A phenylalanine lies among the strands of our target, with a valine and a leucine forming a hydrophobic patch beside it. The target is a VOC domain-containing protein from the Terrabacteria group, and the binder is a nanobody. All structures and changes in binding here come from prediction, not measurement.

Target sequence: MNQTLEVAFLGVSDVDVSKDFYTRAGFNPDHDSVVHEGLRFVQMTPPGSGCSIAFGEGITEVVPGGAHLMLCADDITAARQHLLDAGFDVSEVDVQPWGHFVYFSDPDGNRWNVQYLPHRHTND

Starting nanobody: QLQLVESGGGLVQAGGSLRLSCTASGSTYFMGWFRQGPGKEREFVAYINIQLDKIYYADSVKGRFTISRDNAKNTLYLQMNSLKSEDTAVYYCAAIRMGRILELVWGKGTRVTVSS

The two are predicted to dock like this:
Amino acid sequence: MNQTLEVAFLGVSDVDVSKDFYTRAGFNPDHDSVVHEGLRFVQMTPPGSGCSIAFGEGITEVVPGGAHLMLCADDITAARQHLLDAGFDVSEVDVQPWGHFVYFSDPDGNRWNVQYLPHRHTND
Amino acid sequence: QLQLVESGGGLVQAGGSLRLSCTASGSTYFMGWFRQGPGKEREFVAYINIQLDKIYYADSVKGRFTISRDNAKNTLYLQMNSLKSEDTAVYYCAAIRMGRILELVWGKGTRVTVSS
């Protein structure tokens, strides 16, 4: 039986600021539903991912800035450069025997990394 | 496709009561009632955040209206008591779909007329 994680809710303090941040990070803004003042659902998905993040106003009790999330990329150098070009404060590439990583945070302190995992790309 | 079907609207005397129902064809994150009176913009009445099990009311209806949900039937109810002429409106059910697509969906509405 295969299962997929489909949507993860993030805590954010300013929905428009966060939507702009994740748009610049390369996420697609799939939906932004304003039901009324103070009730809003935003759903965003990295290109090629089956999983979305969601955030908004009045929709979750998740505290802003509490998330630790990970992306995988085939080209860590290109991923890092994209984030730098978008104006993000991005770490240098952290090289470990099990993978290569870069780190960044969103405006609320939600922590992200982007990973290149060599064992997924070669069978040597 | 998520569909919402409202029922229970009608003509009622001021001071009277009416119960609205909205049945969803699938699971929802959020369900709520909104209304649009003659010549007015659509306004919030009450909603349930189903994931948090929390209920919210507009100030204009607090103490008079009660929202509830039958989870087994995917049905949202609005019990309206002590009705006033200013409650005359078309009442709309709205929901956010549960699942991969977080889409806002509106029902067609049910008319409530409060006569003096």

Numbering runs sequentially along each chain, without an antibody scheme. That phenylalanine is the target's F41, and its companions are V35 and L39. Each variant is made from, and compared with, the best design so far, the incumbent.

## Variant 1: R100Y

The binder's R100 forms a salt bridge with the target's E6 and hydrogen bonds with Q43, G50 and S52. Replacing it with tyrosine is predicted to diminish binding. No reliable pose emerges, but a rigid, neutral ring probably cannot reproduce arginine's polar contacts.

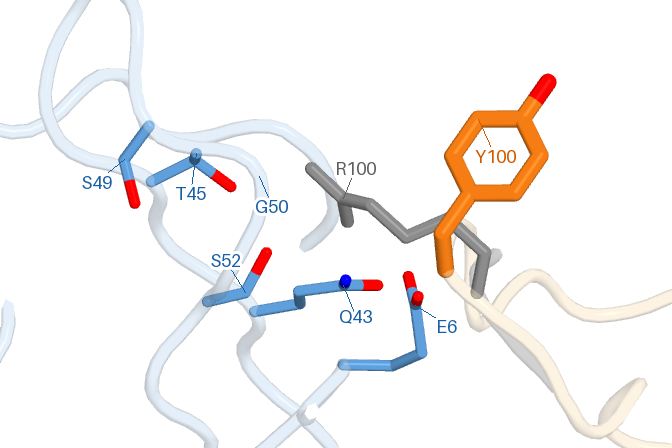
R100Y, with the old side chain gray, the new one orange, and target residues including E6, Q43 and S52 blue. Each close-up shows one of several predicted models, with close polar atoms joined by dashes; a bond that most other predictions lack is treated as absent in the text.

## Variant 2: Y47M/L102T/L104Y

The binder's Y47 rests against target H36 and L39, its L102 against Q43, and its L104 against S33 and V35. With all three replaced, computed binding goes up, making this the incumbent. M47 meets target V35, T102 hydrogen bonds to Q43, and Y104 covers H31 and hydrogen bonds to S33. Hydroxyl groups may suit these polar strand residues, though this comparison cannot apportion credit.

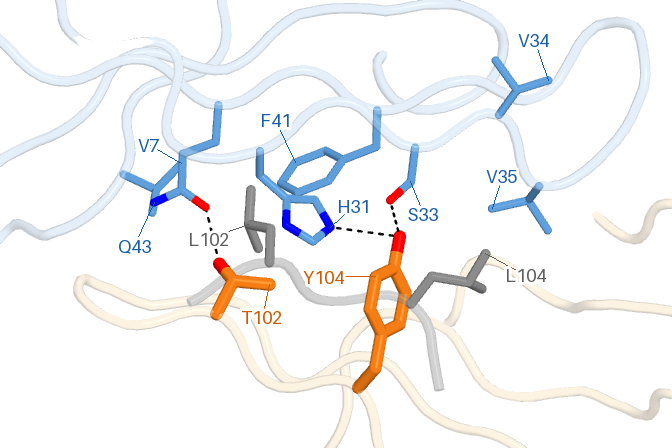
L102T/L104Y beside target H31, S33, V35 and Q43.

## Variant 3: L52H/Y56N/Y104T

In the incumbent, L52 touches target T60 and E61, Y56 contacts L39 and the G58 backbone, and Y104 lies over H31 and S33. The variant ranks far worse. Its placement is too uncertain for contacts to explain why.

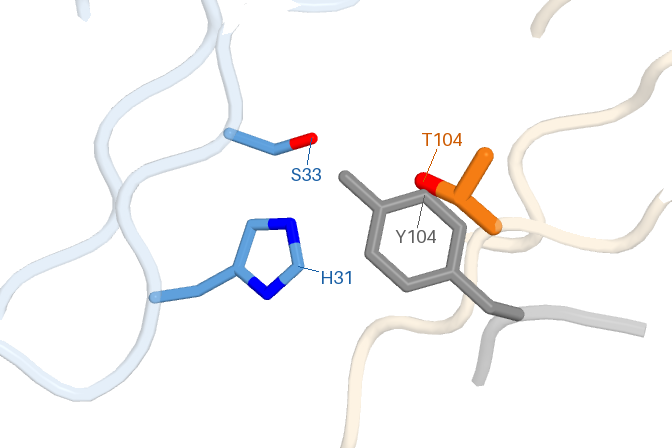
Y104T with target H31 and S33.

## Variant 4: T102L

Here the binder's T102, hydrogen bonded to target Q43, returns to leucine. Predicted affinity decreases. Leucine reaches target H31 and F41, but the bond disappears and the binder's Y104 loses its packing against H31 and S33. Threonine seems to supply a polar partner while leaving the tyrosine room.

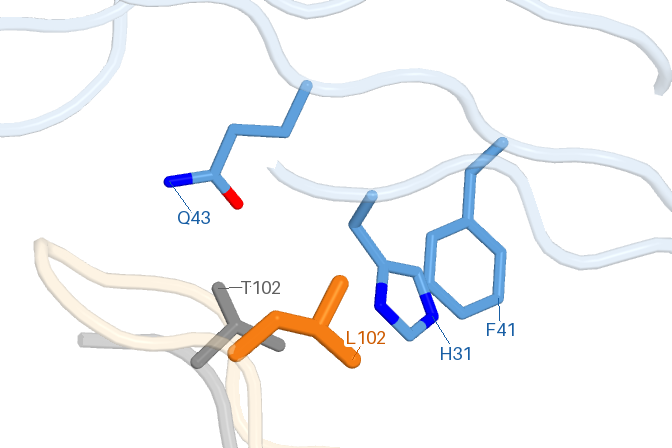
T102L among target H31, F41 and Q43.

## Variant 5: T102L/Y104L

Now both leucines return, replacing the binder's partners for target Q43, H31 and S33. Computed binding goes down sharply, and no dependable pose is found. Since T102L alone costs less, Y104 probably makes its own contribution.

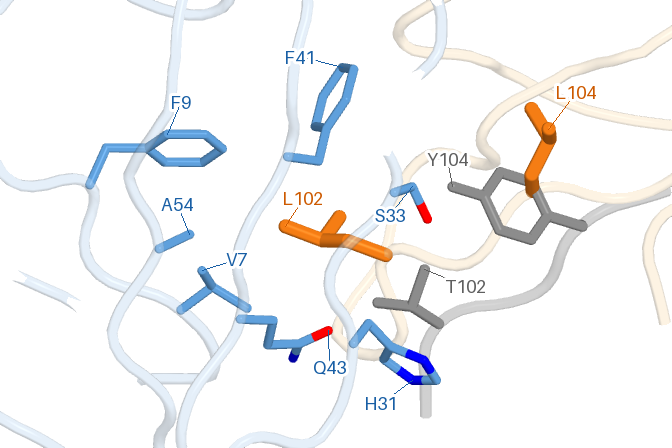
T102L/Y104L near target H31, S33, F41 and Q43.

## Variant 6: G99A

The binder's G99 hydrogen bonds through its backbone to target Q43. Alanine is predicted to boost binding, and it joins the incumbent. The bond persists, while neighboring R100 gains a salt bridge to target D30, a backbone bond to Q43 and contact with T45. Being less flexible than glycine, alanine may steady the loop.

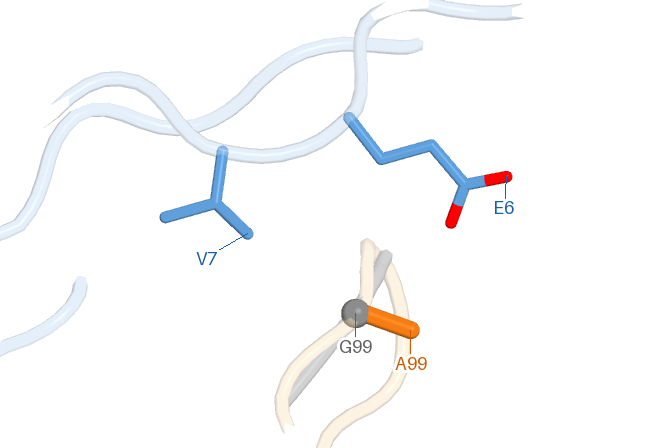
G99A beside target E6 and V7.

## Variant 7: M47Y/N49L

The binder's M47 now touches target V35 and L39, and its N49 hydrogen bonds to the I59 backbone. This pair of replacements comes out ahead in the prediction and is carried forward. The restored Y47 meets target H36 and L39, and L49 nestles against I59. The binder's Y29 and F30 also gain contact with F41. Better hydrophobic packing is a plausible reason, though neither replacement is tested alone.

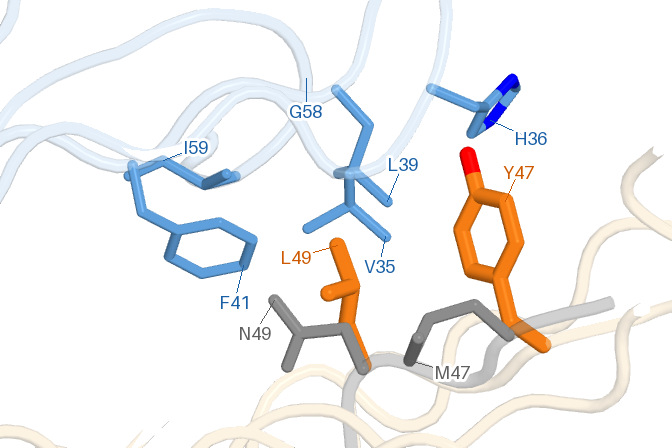
M47Y/N49L with target V35, H36, L39 and I59.

## Variant 8: Y47A/R100H

The incumbent's Y47 covers target H36 and L39, while its R100 engages E6, D30, Q43, T45, S49 and G50. The variant ranks worse. Alanine finds no lasting contact, and histidine keeps the backbone bonds but lacks the salt bridge to target D30. The bridge from binder K54 to target E61 also goes. Either replacement could be responsible.

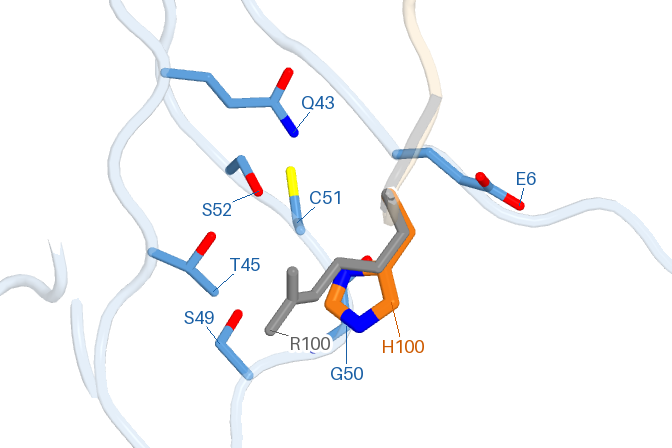
R100H near target E6, Q43, T45 and G50.

## Variant 9: F30D

The binder's F30 sits on the target's V35, L39 and F41. With aspartate there, predicted affinity decreases greatly. There is no trustworthy pose to inspect, but burying a charge against hydrophobic side chains is likely to be costly.

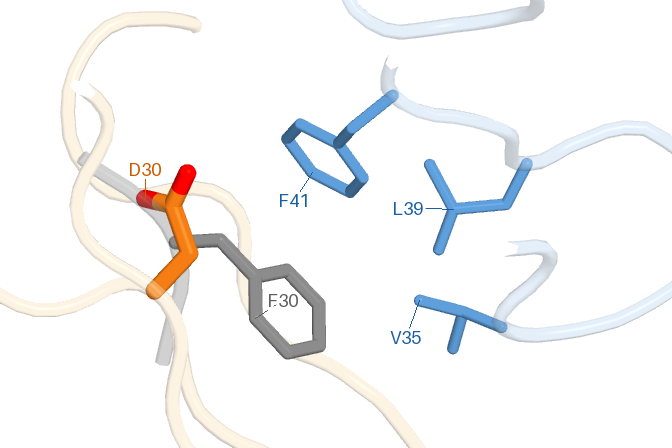
F30D facing target V35, L39 and F41.

## Variant 10: L49Y/R100K

The binder's L49 touches target I59, and its R100 holds the network around E6 and D30. Replacing both is predicted to diminish binding substantially. Tyrosine reaches target L39 as well as I59, while lysine retains only E6 and G50. Positive charge may not substitute for arginine's branched hydrogen bonding group, although the bulkier residue at 49 could also matter.

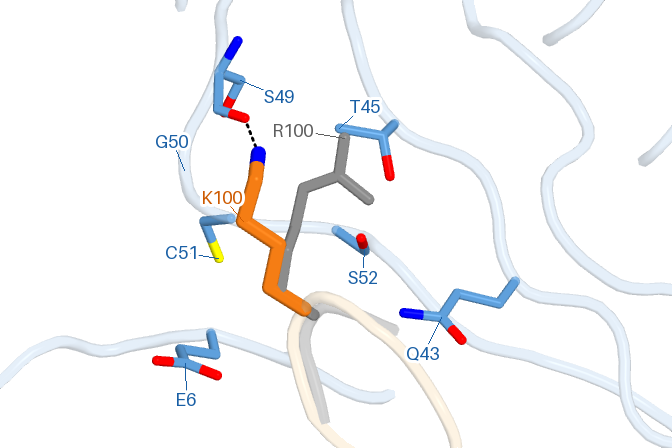
R100K beside target E6, Q43, S49 and G50.

## Variant 11: Y104L

The incumbent's Y104 spans target H31, S33 and V35. Leucine comes out behind in the prediction. It touches only V35, and the binder's Y47 loses target H36. The broad aromatic ring apparently covers this strand better.

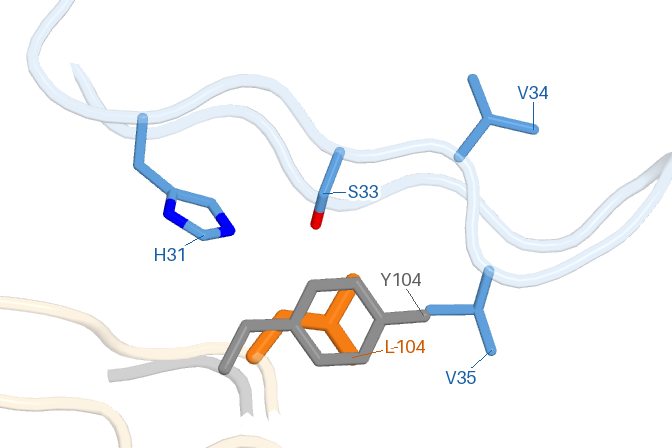
Y104L along target H31, S33, V34 and V35.

## Variant 12: L49W

Tryptophan takes the place of the binder's L49, next to target I59. Computed binding goes down steeply. The new ring adds contact with target L39 and a hydrogen bond to the G58 backbone, yet the binder's Y29, F30 and I96 all lose F41. Its bulk may wedge the nanobody away from that patch, outweighing the local gains.

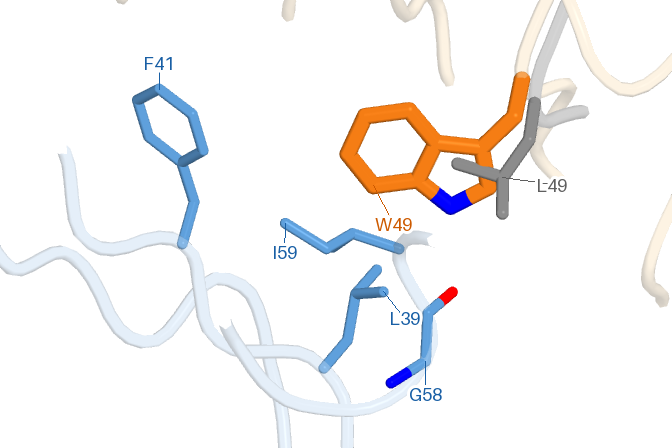
L49W among target L39, F41, G58 and I59.

## Variant 13: A99L/R100N/Y104Q

The binder's A99 bonds to target Q43, its R100 bridges to D30, and its Y104 covers H31, S33 and V35. This combination ranks much worse. Backbone bonds survive at 99 and 100, and glutamine hydrogen bonds to target S33. Losing arginine's side-chain contacts and tyrosine's packing probably contributes, in unknown shares.

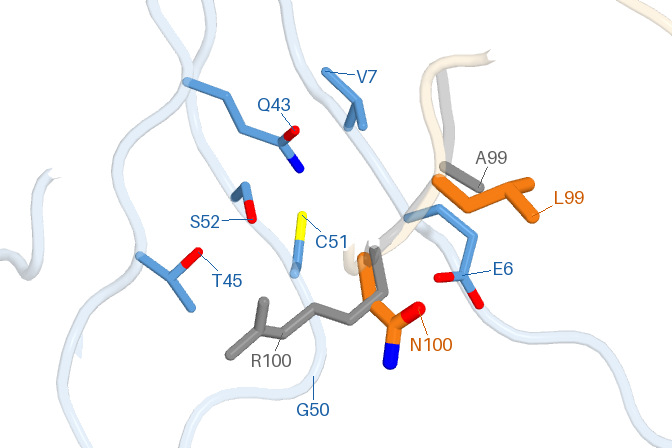
A99L/R100N near target E6, V7, Q43 and T45.

## Variant 14: F30L/Y47T/A99H

In the incumbent, F30 lies on the hydrophobic patch, Y47 meets target H36 and L39, and A99 bonds to Q43. Predicted affinity decreases. L30 misses target F41, T47 hydrogen bonds to H36 but leaves L39, and H99 keeps its backbone bond. Both salt bridges vanish too, so thinner packing and a shifted loop are each possible causes.

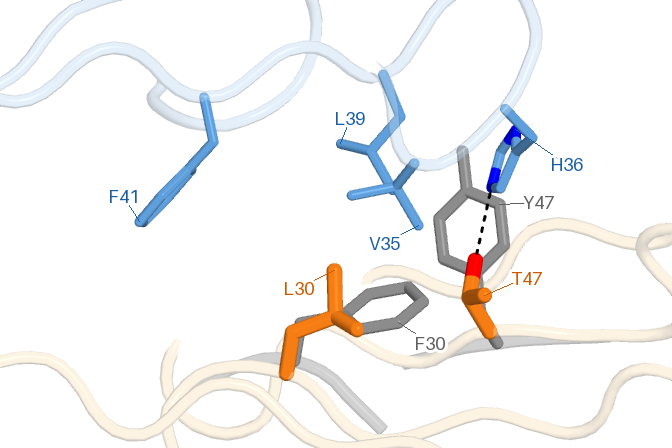
F30L/Y47T with target V35, H36, L39 and F41.

## Variant 15: L52G/Y104T

The binder's L52 now only grazes target I59, T60 and E61, whereas its Y104 lies across H31, S33 and V35. The variant comes out far behind in the prediction. Glycine makes no stable contact, and threonine engages H31 and S33 but misses V35. The binder's Y29 and F30 also lose target F41, suggesting a wider rearrangement.

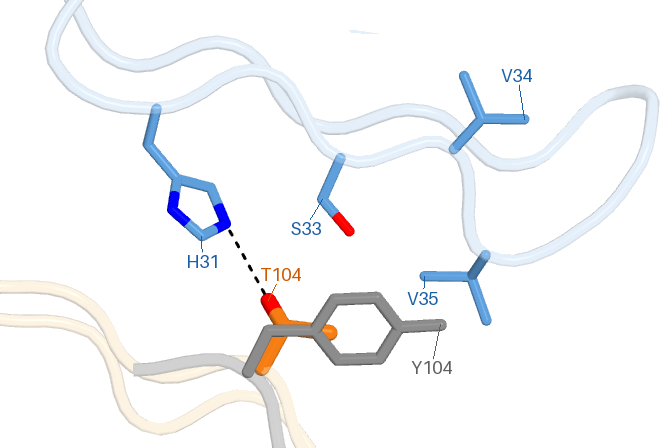
Y104T beside target H31, S33, V34 and V35.

## Variant 16: Y47N/I96N/R100S

The binder's Y47 contacts target H36 and L39, its I96 touches F41, and its R100 pairs with D30. With small polar residues at all three, computed binding goes down markedly. N47 and S100 hydrogen bond to target H36 and E6 respectively, but N96 hardly reaches F41 and both salt bridges are gone. The new bonds seem a poor exchange for the lost packing and charge pairing.

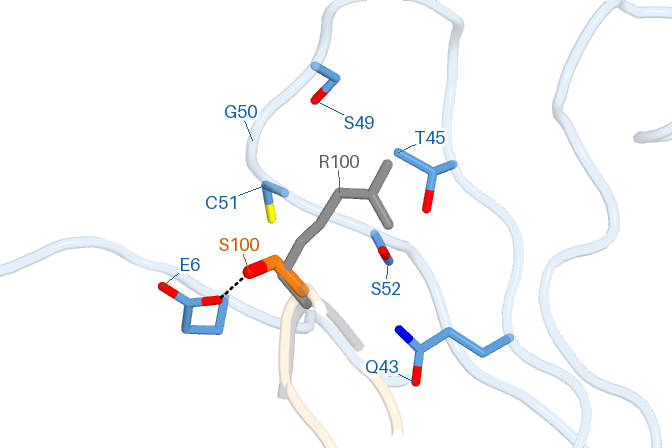
R100S near target E6, Q43, T45 and G50.

## What this target wants

The best design overall is variant 7, which carries N49L/G99A/L102T/L104Y relative to the start. It ranks far better than the start, with a confidently modelled interface.

Final nanobody: QLQLVESGGGLVQAGGSLRLSCTASGSTYFMGWFRQGPGKEREFVAYILIQLDKIYYADSVKGRFTISRDNAKNTLYLQMNSLKSEDTAVYYCAAIRMARITEYVWGKGTRVTVSS

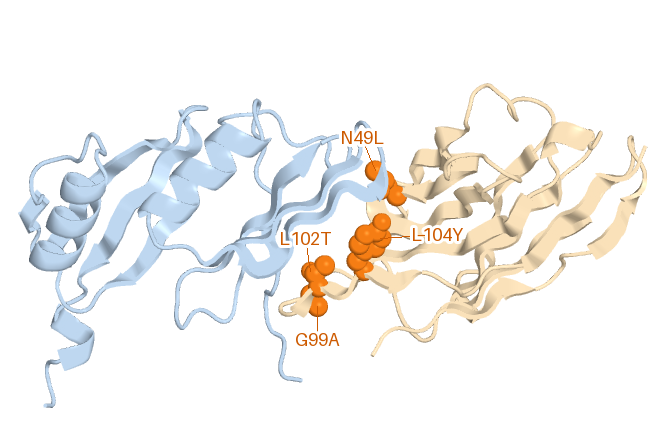
The final complex, with the target pale blue, the binder pale orange, and side chains that differ from the start as orange spheres.

The predictions favor hydrophobic cover over the target's V35, L39 and F41, supplied by the binder's F30 together with Y29, Y47, I96 and M98. Beside target I59, they favor a moderately sized leucine at binder position 49.

On the polar side, they favor a binder loop with alanine at 99, arginine at 100 reaching target E6 and D30, and threonine at 102 bonding to target Q43. Tyrosine at 104 extends that cover across target H31, S33 and V35.

They argue against a negative charge at binder position 30, a bulky ring at 49, and giving up R100 or Y104. Above all, an added contact should be weighed against what it displaces, especially around the target's F41.